# Variations on a minibinder for SpoVG

SpoVG is a small bacterial protein annotated as a putative septation protein. The site considered here spans strands carrying Phe43, Phe56 and Asp58, a loop running from Gly38 to Arg41, and a helix bearing Arg68 and Glu72, all on the target.

Target sequence: MEITEIKIYPINQDQLKAYVTITLDNCFVIRDLKIIQGDRRLFVAMPNKKDKKGIFRDIVHPINADTRNMIEQAVLTRYYAILTENPEELRAEAP

Starting minibinder, 83 residues: GPFPFDLEYDPDQTPGTIYLNIMLFINRVRASGLVSPRTIRALRSLARDLFEALRAAEEAGLSDAAKRAIFDRYKRRMRALLQ

The predicted pose of the binder on its target:
């Protein structure tokens, strides 16, 4: 399984840094991943929705640490590259 | 207390989503104005430590039962701060 495209949509609202869309093997799209500023580091949250009690639940997620790490590292590497190349473009997408 | 911590460990949830739900709860507690900033900082520190502990447990290949035990330990500590 290979991530073949990463699209990052900066929003910069406090802890929520960006929405992310990834494409797997040129044939499957996952939308609504998020780059979140945790207390110590950025991490990538999976697509989720609220249940009846207002609790977020993942609807698409990795089932092992290797896959979670691969997705997270690919997304964050792209995010940092964008920040260093075109920081002004990222600011222009503020909500 | 007036702020019940009712979140339960769900083995189908990522540590990131678990962290986000706990932070939503803590933000509601903070917004109430009934809990000191020192207690809010302690709650956030516990949420951060739990996130890292669950990520480490994943890396180590620990069972869902072991991860639930980790979650429940931090849940008890958070409840104690809110007594």
């Amino acid at each position: 399984m290979e991530i073949t495209e990463i699209k990052i949509y900066p929003i910069n609202q406090d802890q929520l840094k960006a929405y992310v869309t990834i494409t797997l093997d040129n044939c499957f799209v996952i939308r609504d991943l998020k780059i979140i500023q945790g207390d110590r580091r950025l991490f990538v949250a999976m697509p989720n929705k609220k249940d009846k009690k207002g609790i977020f639940r993942d609807i698409v997620h990795p089932i092992n640490a290797d896959t979670r790490n691969m997705i997270e590292q690919a997304v964050l590497t792209r995010y940092y590259a964008i920040l260093t190349e075109n920081p002004e473009e990222l600011r222009a997408e503020a909500p | 207390g007036p702020f019940p911590f009712d979140l339960e460990y769900d083995p189908d949830q990522t540590p990131g989503t678990i962290y986000l739900n706990i932070m939503l709860f803590i933000n509601r507690v903070r917004a109430s104005g009934l809990v000191s900033p020192r207690t809010i900082r302690a709650l956030r520190s516990l949420a951060r430590d739990l996130f890292e502990a669950l990520r480490a447990a994943e890396e180590a290949g620990l069972s869902d039962a072991a991860k639930r035990a980790i979650f429940d330990r931090y849940k008890r500590r958070m409840r104690a701060l809110l007594q």

The binder met this surface with a loop and two helices. None of these binders was made or tested, so all structures and outcomes are predictions. Each round changed one binder residue in the parent sequence, meaning the best design so far, and only improvements were carried forward.

## Round 1: Thr14→Lys

Thr14→Lys made a far poorer predicted binder. In the binder's loop, threonine had hydrogen-bonded to target Asp58 and rested against it and His61. Lysine left no reliable bound structure, perhaps because its long side chain could not fit this snug spot.

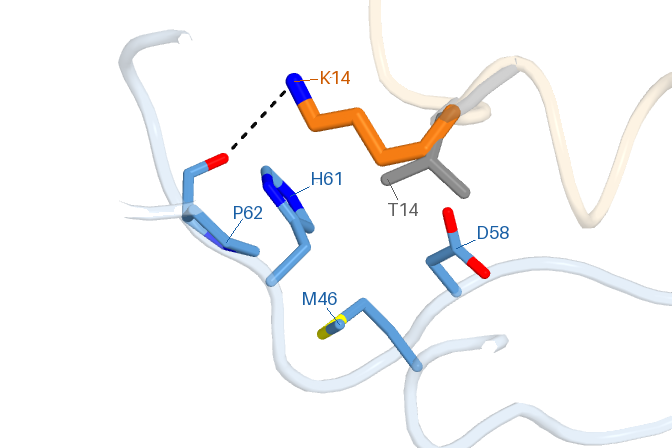
Thr14→Lys near target Asp58 and His61, with the old side chain gray, the new one orange and target residues blue. These views use one predicted model apiece and draw its polar contacts as dashes; the text goes by what most predictions agree on, which may be fewer bonds.

## Round 2: Glu58→Leu

With Glu58→Leu, the design was predicted to bind much worse. Glutamate, on the second helix, had formed a salt bridge with target Arg68. Leucine has no charge to offer, which may explain why the binder's placement became uncertain.

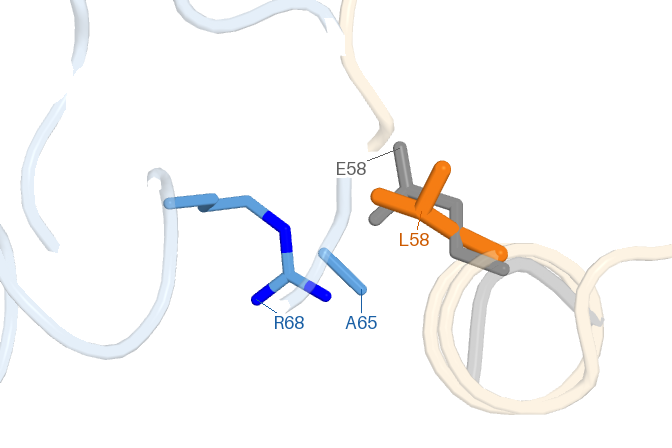
Glu58→Leu laid onto the parent's pose, beside target Ala65 and Arg68.

## Round 3: Glu58→Thr

Glu58→Thr was expected to hurt badly. No dependable binding arrangement emerged. Threonine is polar but short and neutral, so it probably could not replace the pairing with target Arg68.

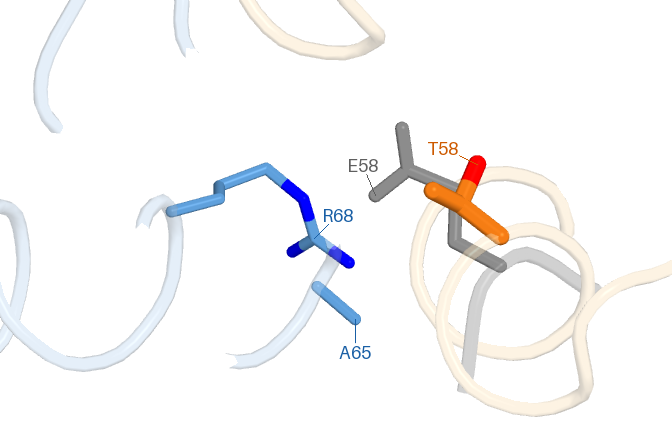
Glu58→Thr beside target Ala65 and Arg68.

## Round 4: Asn21→Tyr

Asn21→Tyr left the design less likely to bind, by the model. On the first helix, asparagine had lain against target Ile55 and Phe56 and hydrogen-bonded to the latter's backbone. The variant could not be placed reliably, and its ring may have been too large for that close approach.

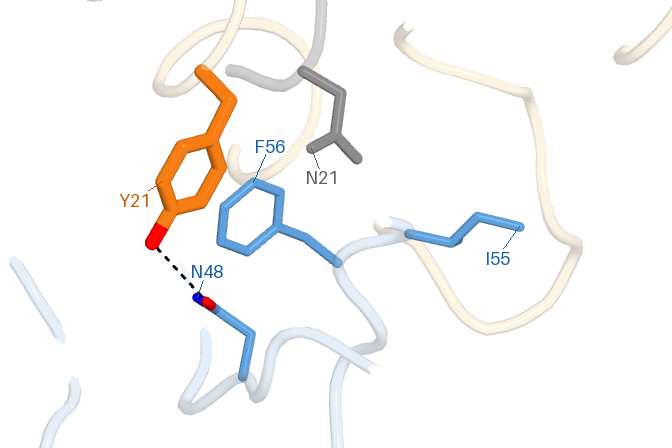
Asn21→Tyr near target Asn48, Ile55 and Phe56.

## Round 5: Glu59→Asp

Glu59→Asp gave a far better predicted binder and became the parent sequence. Glutamate, on the second helix, had a salt bridge to target Arg68 and a hydrogen bond to Asn69; aspartate showed only the bridge in this round. The contacts do not explain the gain, though a shorter acid may cost less flexibility to hold in place.

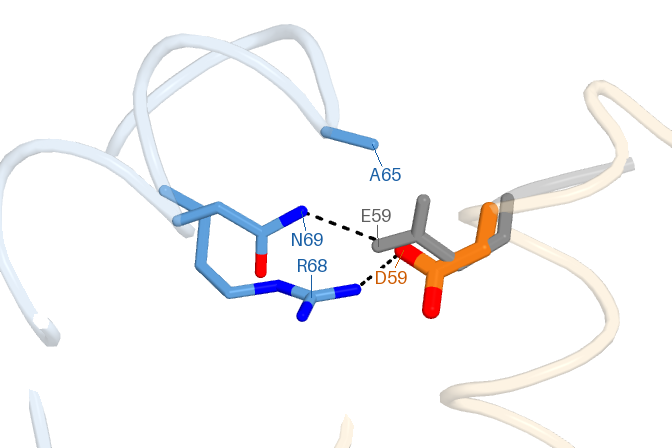
Glu59→Asp beside target Arg68 and Asn69.

## Round 6: Glu58→Val

Glu58→Val was predicted to bind far worse than the new parent. It removed a salt bridge to target Arg68 and left the complex ill defined. The binder's neighboring Asp59 apparently could not compensate.

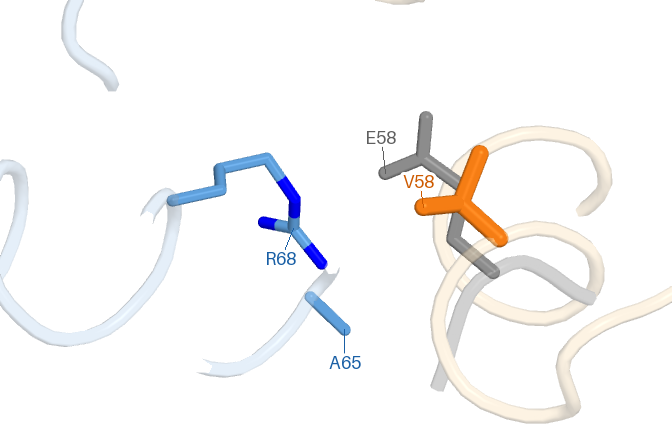
Glu58→Val near target Ala65 and Arg68.

## Round 7: Leu24→Gln

Leu24→Gln was expected to help, and it was kept. Leucine, on the first helix, had leaned on target Phe56. Glutamine instead hydrogen-bonded to target Lys50 and the backbone of Gly54, suggesting that a polar tip suited this edge of the site better than a greasy one.

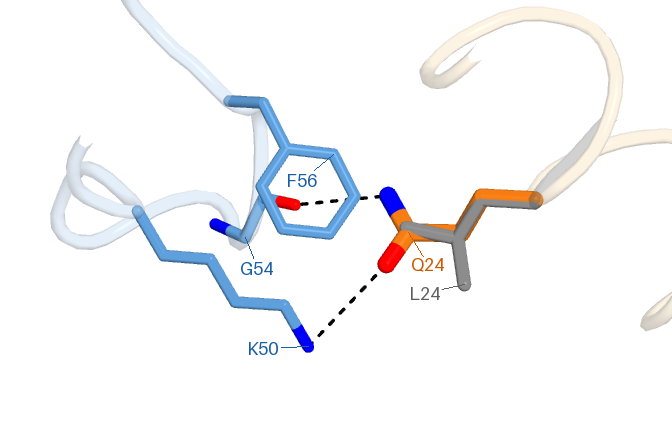
Leu24→Gln among target Lys50, Gly54 and Phe56.

## Round 8: Gln13→Leu

Gln13→Leu left predicted binding about the same. This loop position still touched target Arg57 but lost its hydrogen bond to the Asp58 backbone, while binder Asp12 lost its backbone bond to target His61. Neither bond seemed essential.

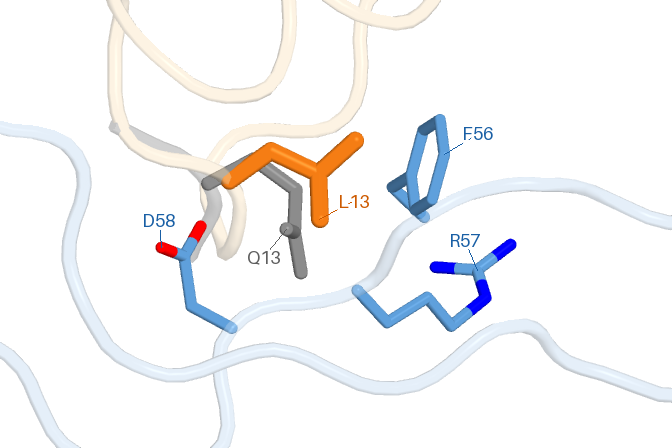
Gln13→Leu beside target Arg57 and Asp58.

## Round 9: Glu58→Tyr

Glu58→Tyr produced a poorer predicted binder. Tyrosine lay against target Asn64, Ala65 and Arg68 and hydrogen-bonded to the Pro62 backbone. Those contacts may have made it less damaging than leucine, threonine or valine, without repaying the lost salt bridge.

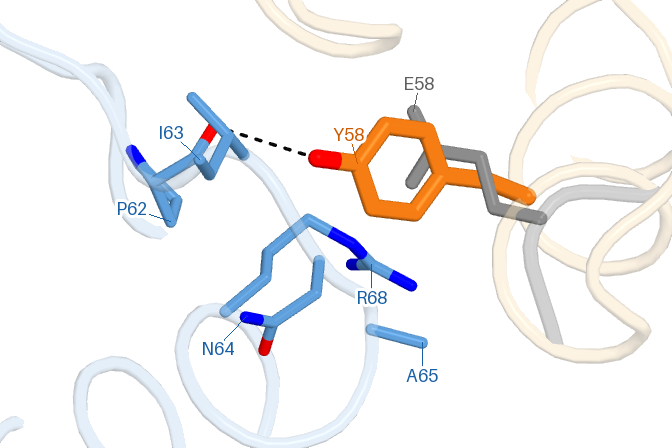
Glu58→Tyr among target Pro62, Asn64, Ala65 and Arg68.

## Round 10: Arg55→Lys

By the model, Arg55→Lys made binding much less likely. Both side chains, on the second helix, paired with target Glu72 while sitting near the positive Arg41 and Arg68. Lysine, however, shifted its packing from Arg68 to Arg41, and binder Asp59 lost its bridge to target Arg68. Arginine's shape seemed to matter beyond its charge.

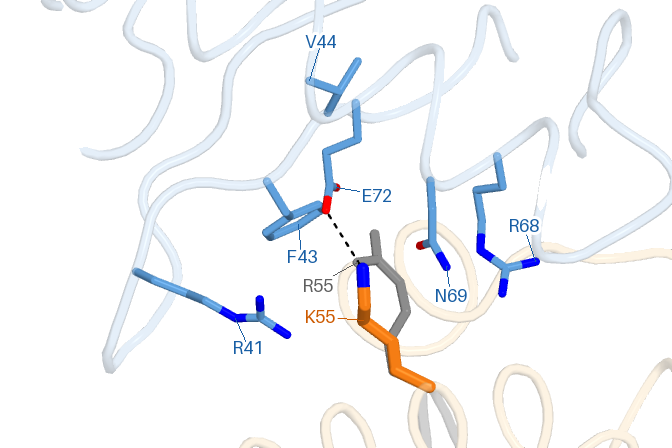
Arg55→Lys among target Arg41, Arg68 and Glu72.

## Round 11: Asn21→Gln

The Asn21→Gln variant was predicted to bind much worse. Glutamine preserved the contacts with target Ile55 and Phe56, but binder Gln24 lost its bonds to target Lys50 and Gly54, as did binder Asp12 with target His61. One extra carbon may have nudged the binder out of alignment.

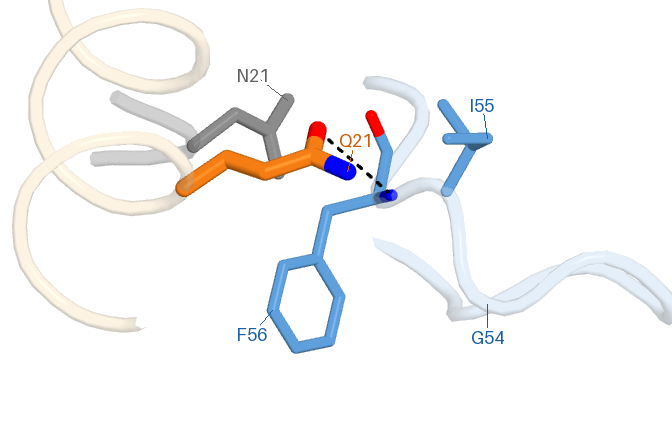
Asn21→Gln beside target Gly54, Ile55 and Phe56.

## Round 12: Gln13→Trp

Gln13→Trp was expected to hurt. Tryptophan touched target Ile55 as well as Arg57 and gave up the bond to the Asp58 backbone. Leucine had lost that bond harmlessly, so bulk was the likelier problem.

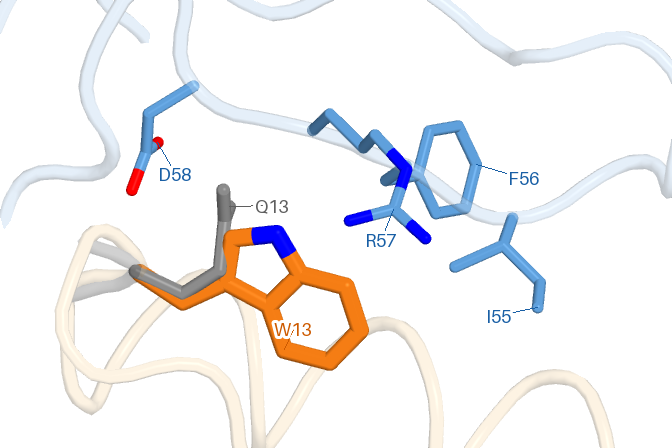
Gln13→Trp near target Ile55, Arg57 and Asp58.

## Round 13: Asp12→Asn

Asp12→Asn made little difference to predicted binding. This loop residue kept its backbone hydrogen bond to target His61, an interaction that does not require a charged side chain.

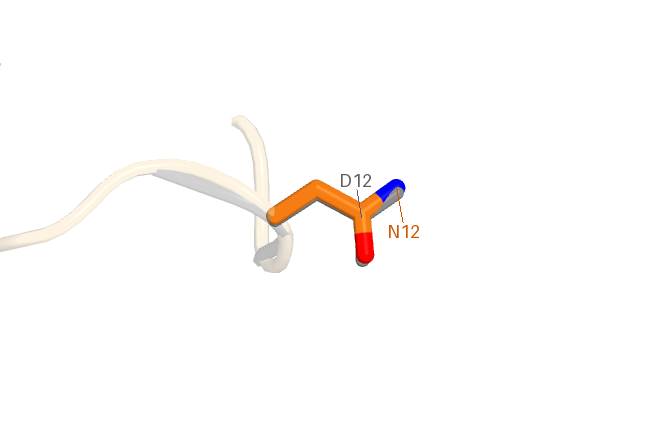
Asp12→Asn, with no target residue close enough to draw.

## Round 14: Leu20→Trp

Leu20→Trp yielded a poorer predicted binder. Leucine, on the first helix, had only grazed the target in this parent, whereas tryptophan pressed against target Ile36 and Phe56. Meanwhile, binder Gln24 lost its hydrogen bonds and binder Asn21 its contact with target Ile55, as though the ring had displaced its neighbors.

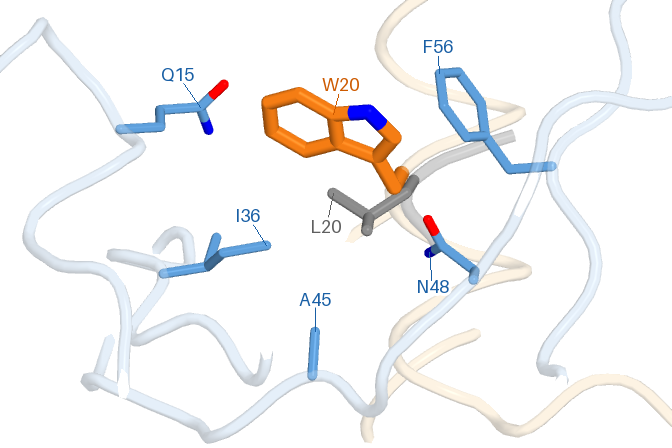
Leu20→Trp near target Ile36, Ala45, Asn48 and Phe56.

## Round 15: Tyr9→Phe

After Tyr9→Phe, the design was about as likely to bind, by the model. Neither ring made lasting contact with the target from this loop position, so the hydroxyl probably contributed little.

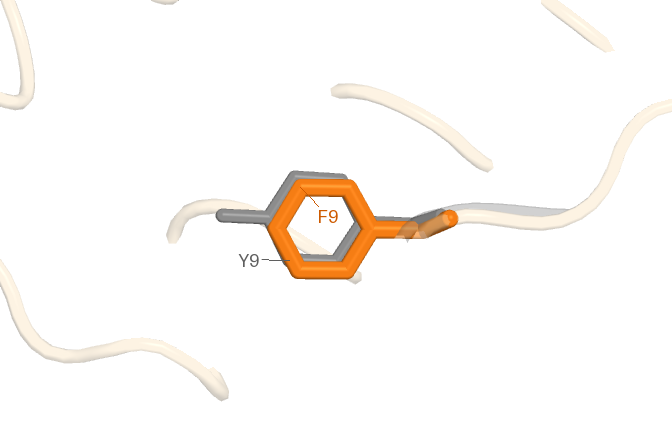
Tyr9→Phe, with no target residue near enough to show.

## Round 16: Arg55→Asp

Arg55→Asp was predicted to bind worse. Aspartate turned repulsion from target Arg41 and Arg68 into salt bridges, but gave up the bridge to Glu72 and its own packing against Arg68. Lysine had also lost that packing, which suggests it mattered more than simple charge matching.

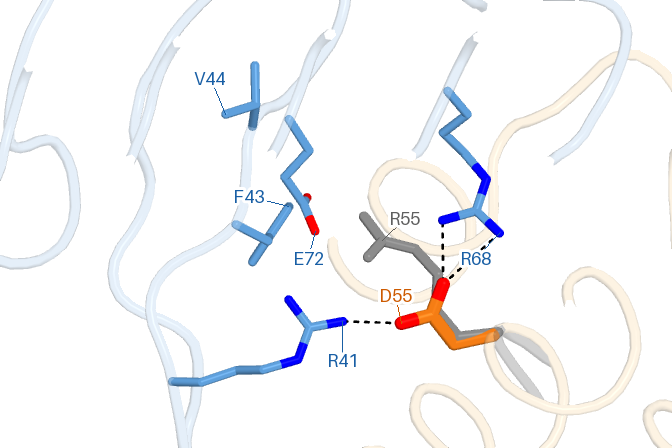
Arg55→Asp among target Arg41, Arg68 and Glu72.

## Round 17: Arg48→Phe

Arg48→Phe made a better predicted binder and joined the parent sequence. On the second helix, arginine had paired with target Asp39 but sat close to the like-charged Arg40. Phenylalanine lay along the target loop from Gly38 to Arg41. Broader packing and less repulsion plausibly outweighed the lost salt bridge.

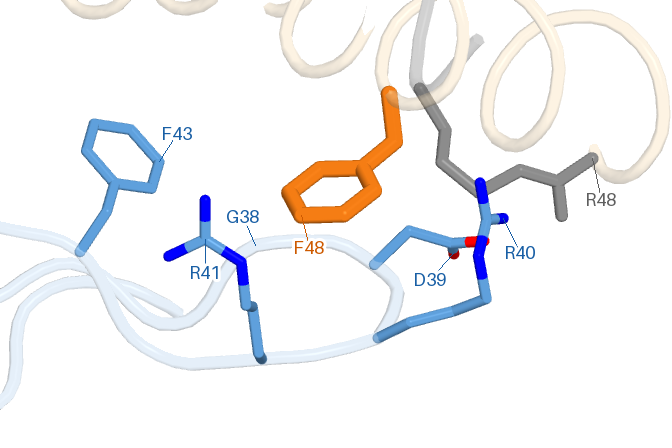
Arg48→Phe beside target Gly38, Asp39, Arg40 and Arg41.

## Round 18: Phe48→Lys

Phe48→Lys was expected to hurt greatly. Lysine restored a salt bridge to target Asp39 but abandoned the rest of the loop, and binder Tyr19 lost its hold on target Gly38 and Asp39. Covering this loop again appeared more valuable than pairing with its acid.

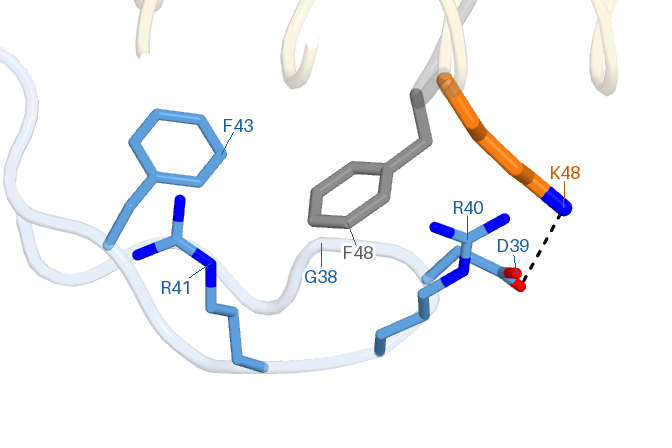
Phe48→Lys along the target loop from Gly38 to Arg41.

## Round 19: Asp10→Ser

Asp10→Ser left predicted binding essentially unchanged. In the binder's loop, a salt bridge to target Arg57 dwindled to a glancing contact, and binder Gln13 moved its hydrogen bond from the backbone of target Asp58 to that of Phe56. The bridge seemed dispensable.

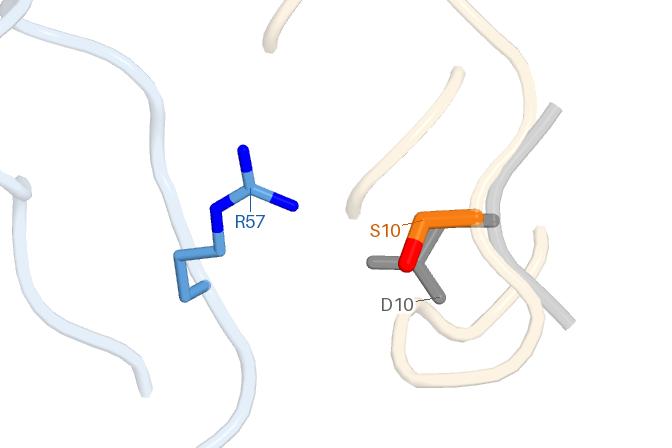
Asp10→Ser beside target Arg57.

## The overall best design

The best design came from round 17 and combined Glu59→Asp, Leu24→Gln and Arg48→Phe. It was predicted to bind far better than the start, with a confidently modelled interface.

Final sequence: GPFPFDLEYDPDQTPGTIYLNIMQFINRVRASGLVSPRTIRALRSLAFDLFEALRAAEDAGLSDAAKRAIFDRYKRRMRALLQ

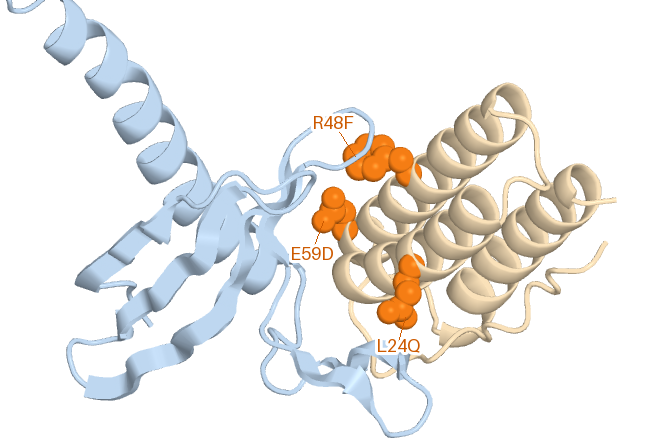
The final complex, with the target pale blue, the binder pale orange and the side chains that differ from the start as orange spheres.

## What SpoVG wants from a binder

On the binder's second helix, the predictions favor acids facing target Arg68: glutamate at position 58 and the shorter aspartate at 59. They favor arginine at 55, where it can lie against target Arg68 and pair with Glu72, and phenylalanine at 48 to cover the target's Gly38 to Arg41 loop.

Along the target strand around Phe56, they favor closely fitted polar side chains: binder Thr14 at target Asp58, binder Asn21 at the backbone of target Phe56, and binder Gln24 reaching target Lys50 and Gly54. Binder Tyr19 and Phe51 supplied aromatic packing against target Phe43, though neither was varied.

The predictions argue against neutral residues at binder position 58, lysine at 14, 48 or 55, aspartate at 55, longer side chains at 21, and tryptophan at 13 or 20. Loop positions 9, 10, 12 and 13 tolerated modest changes. Elsewhere, even a conservative swap could be costly, so a change is best judged together with what happens to its neighbors' contacts.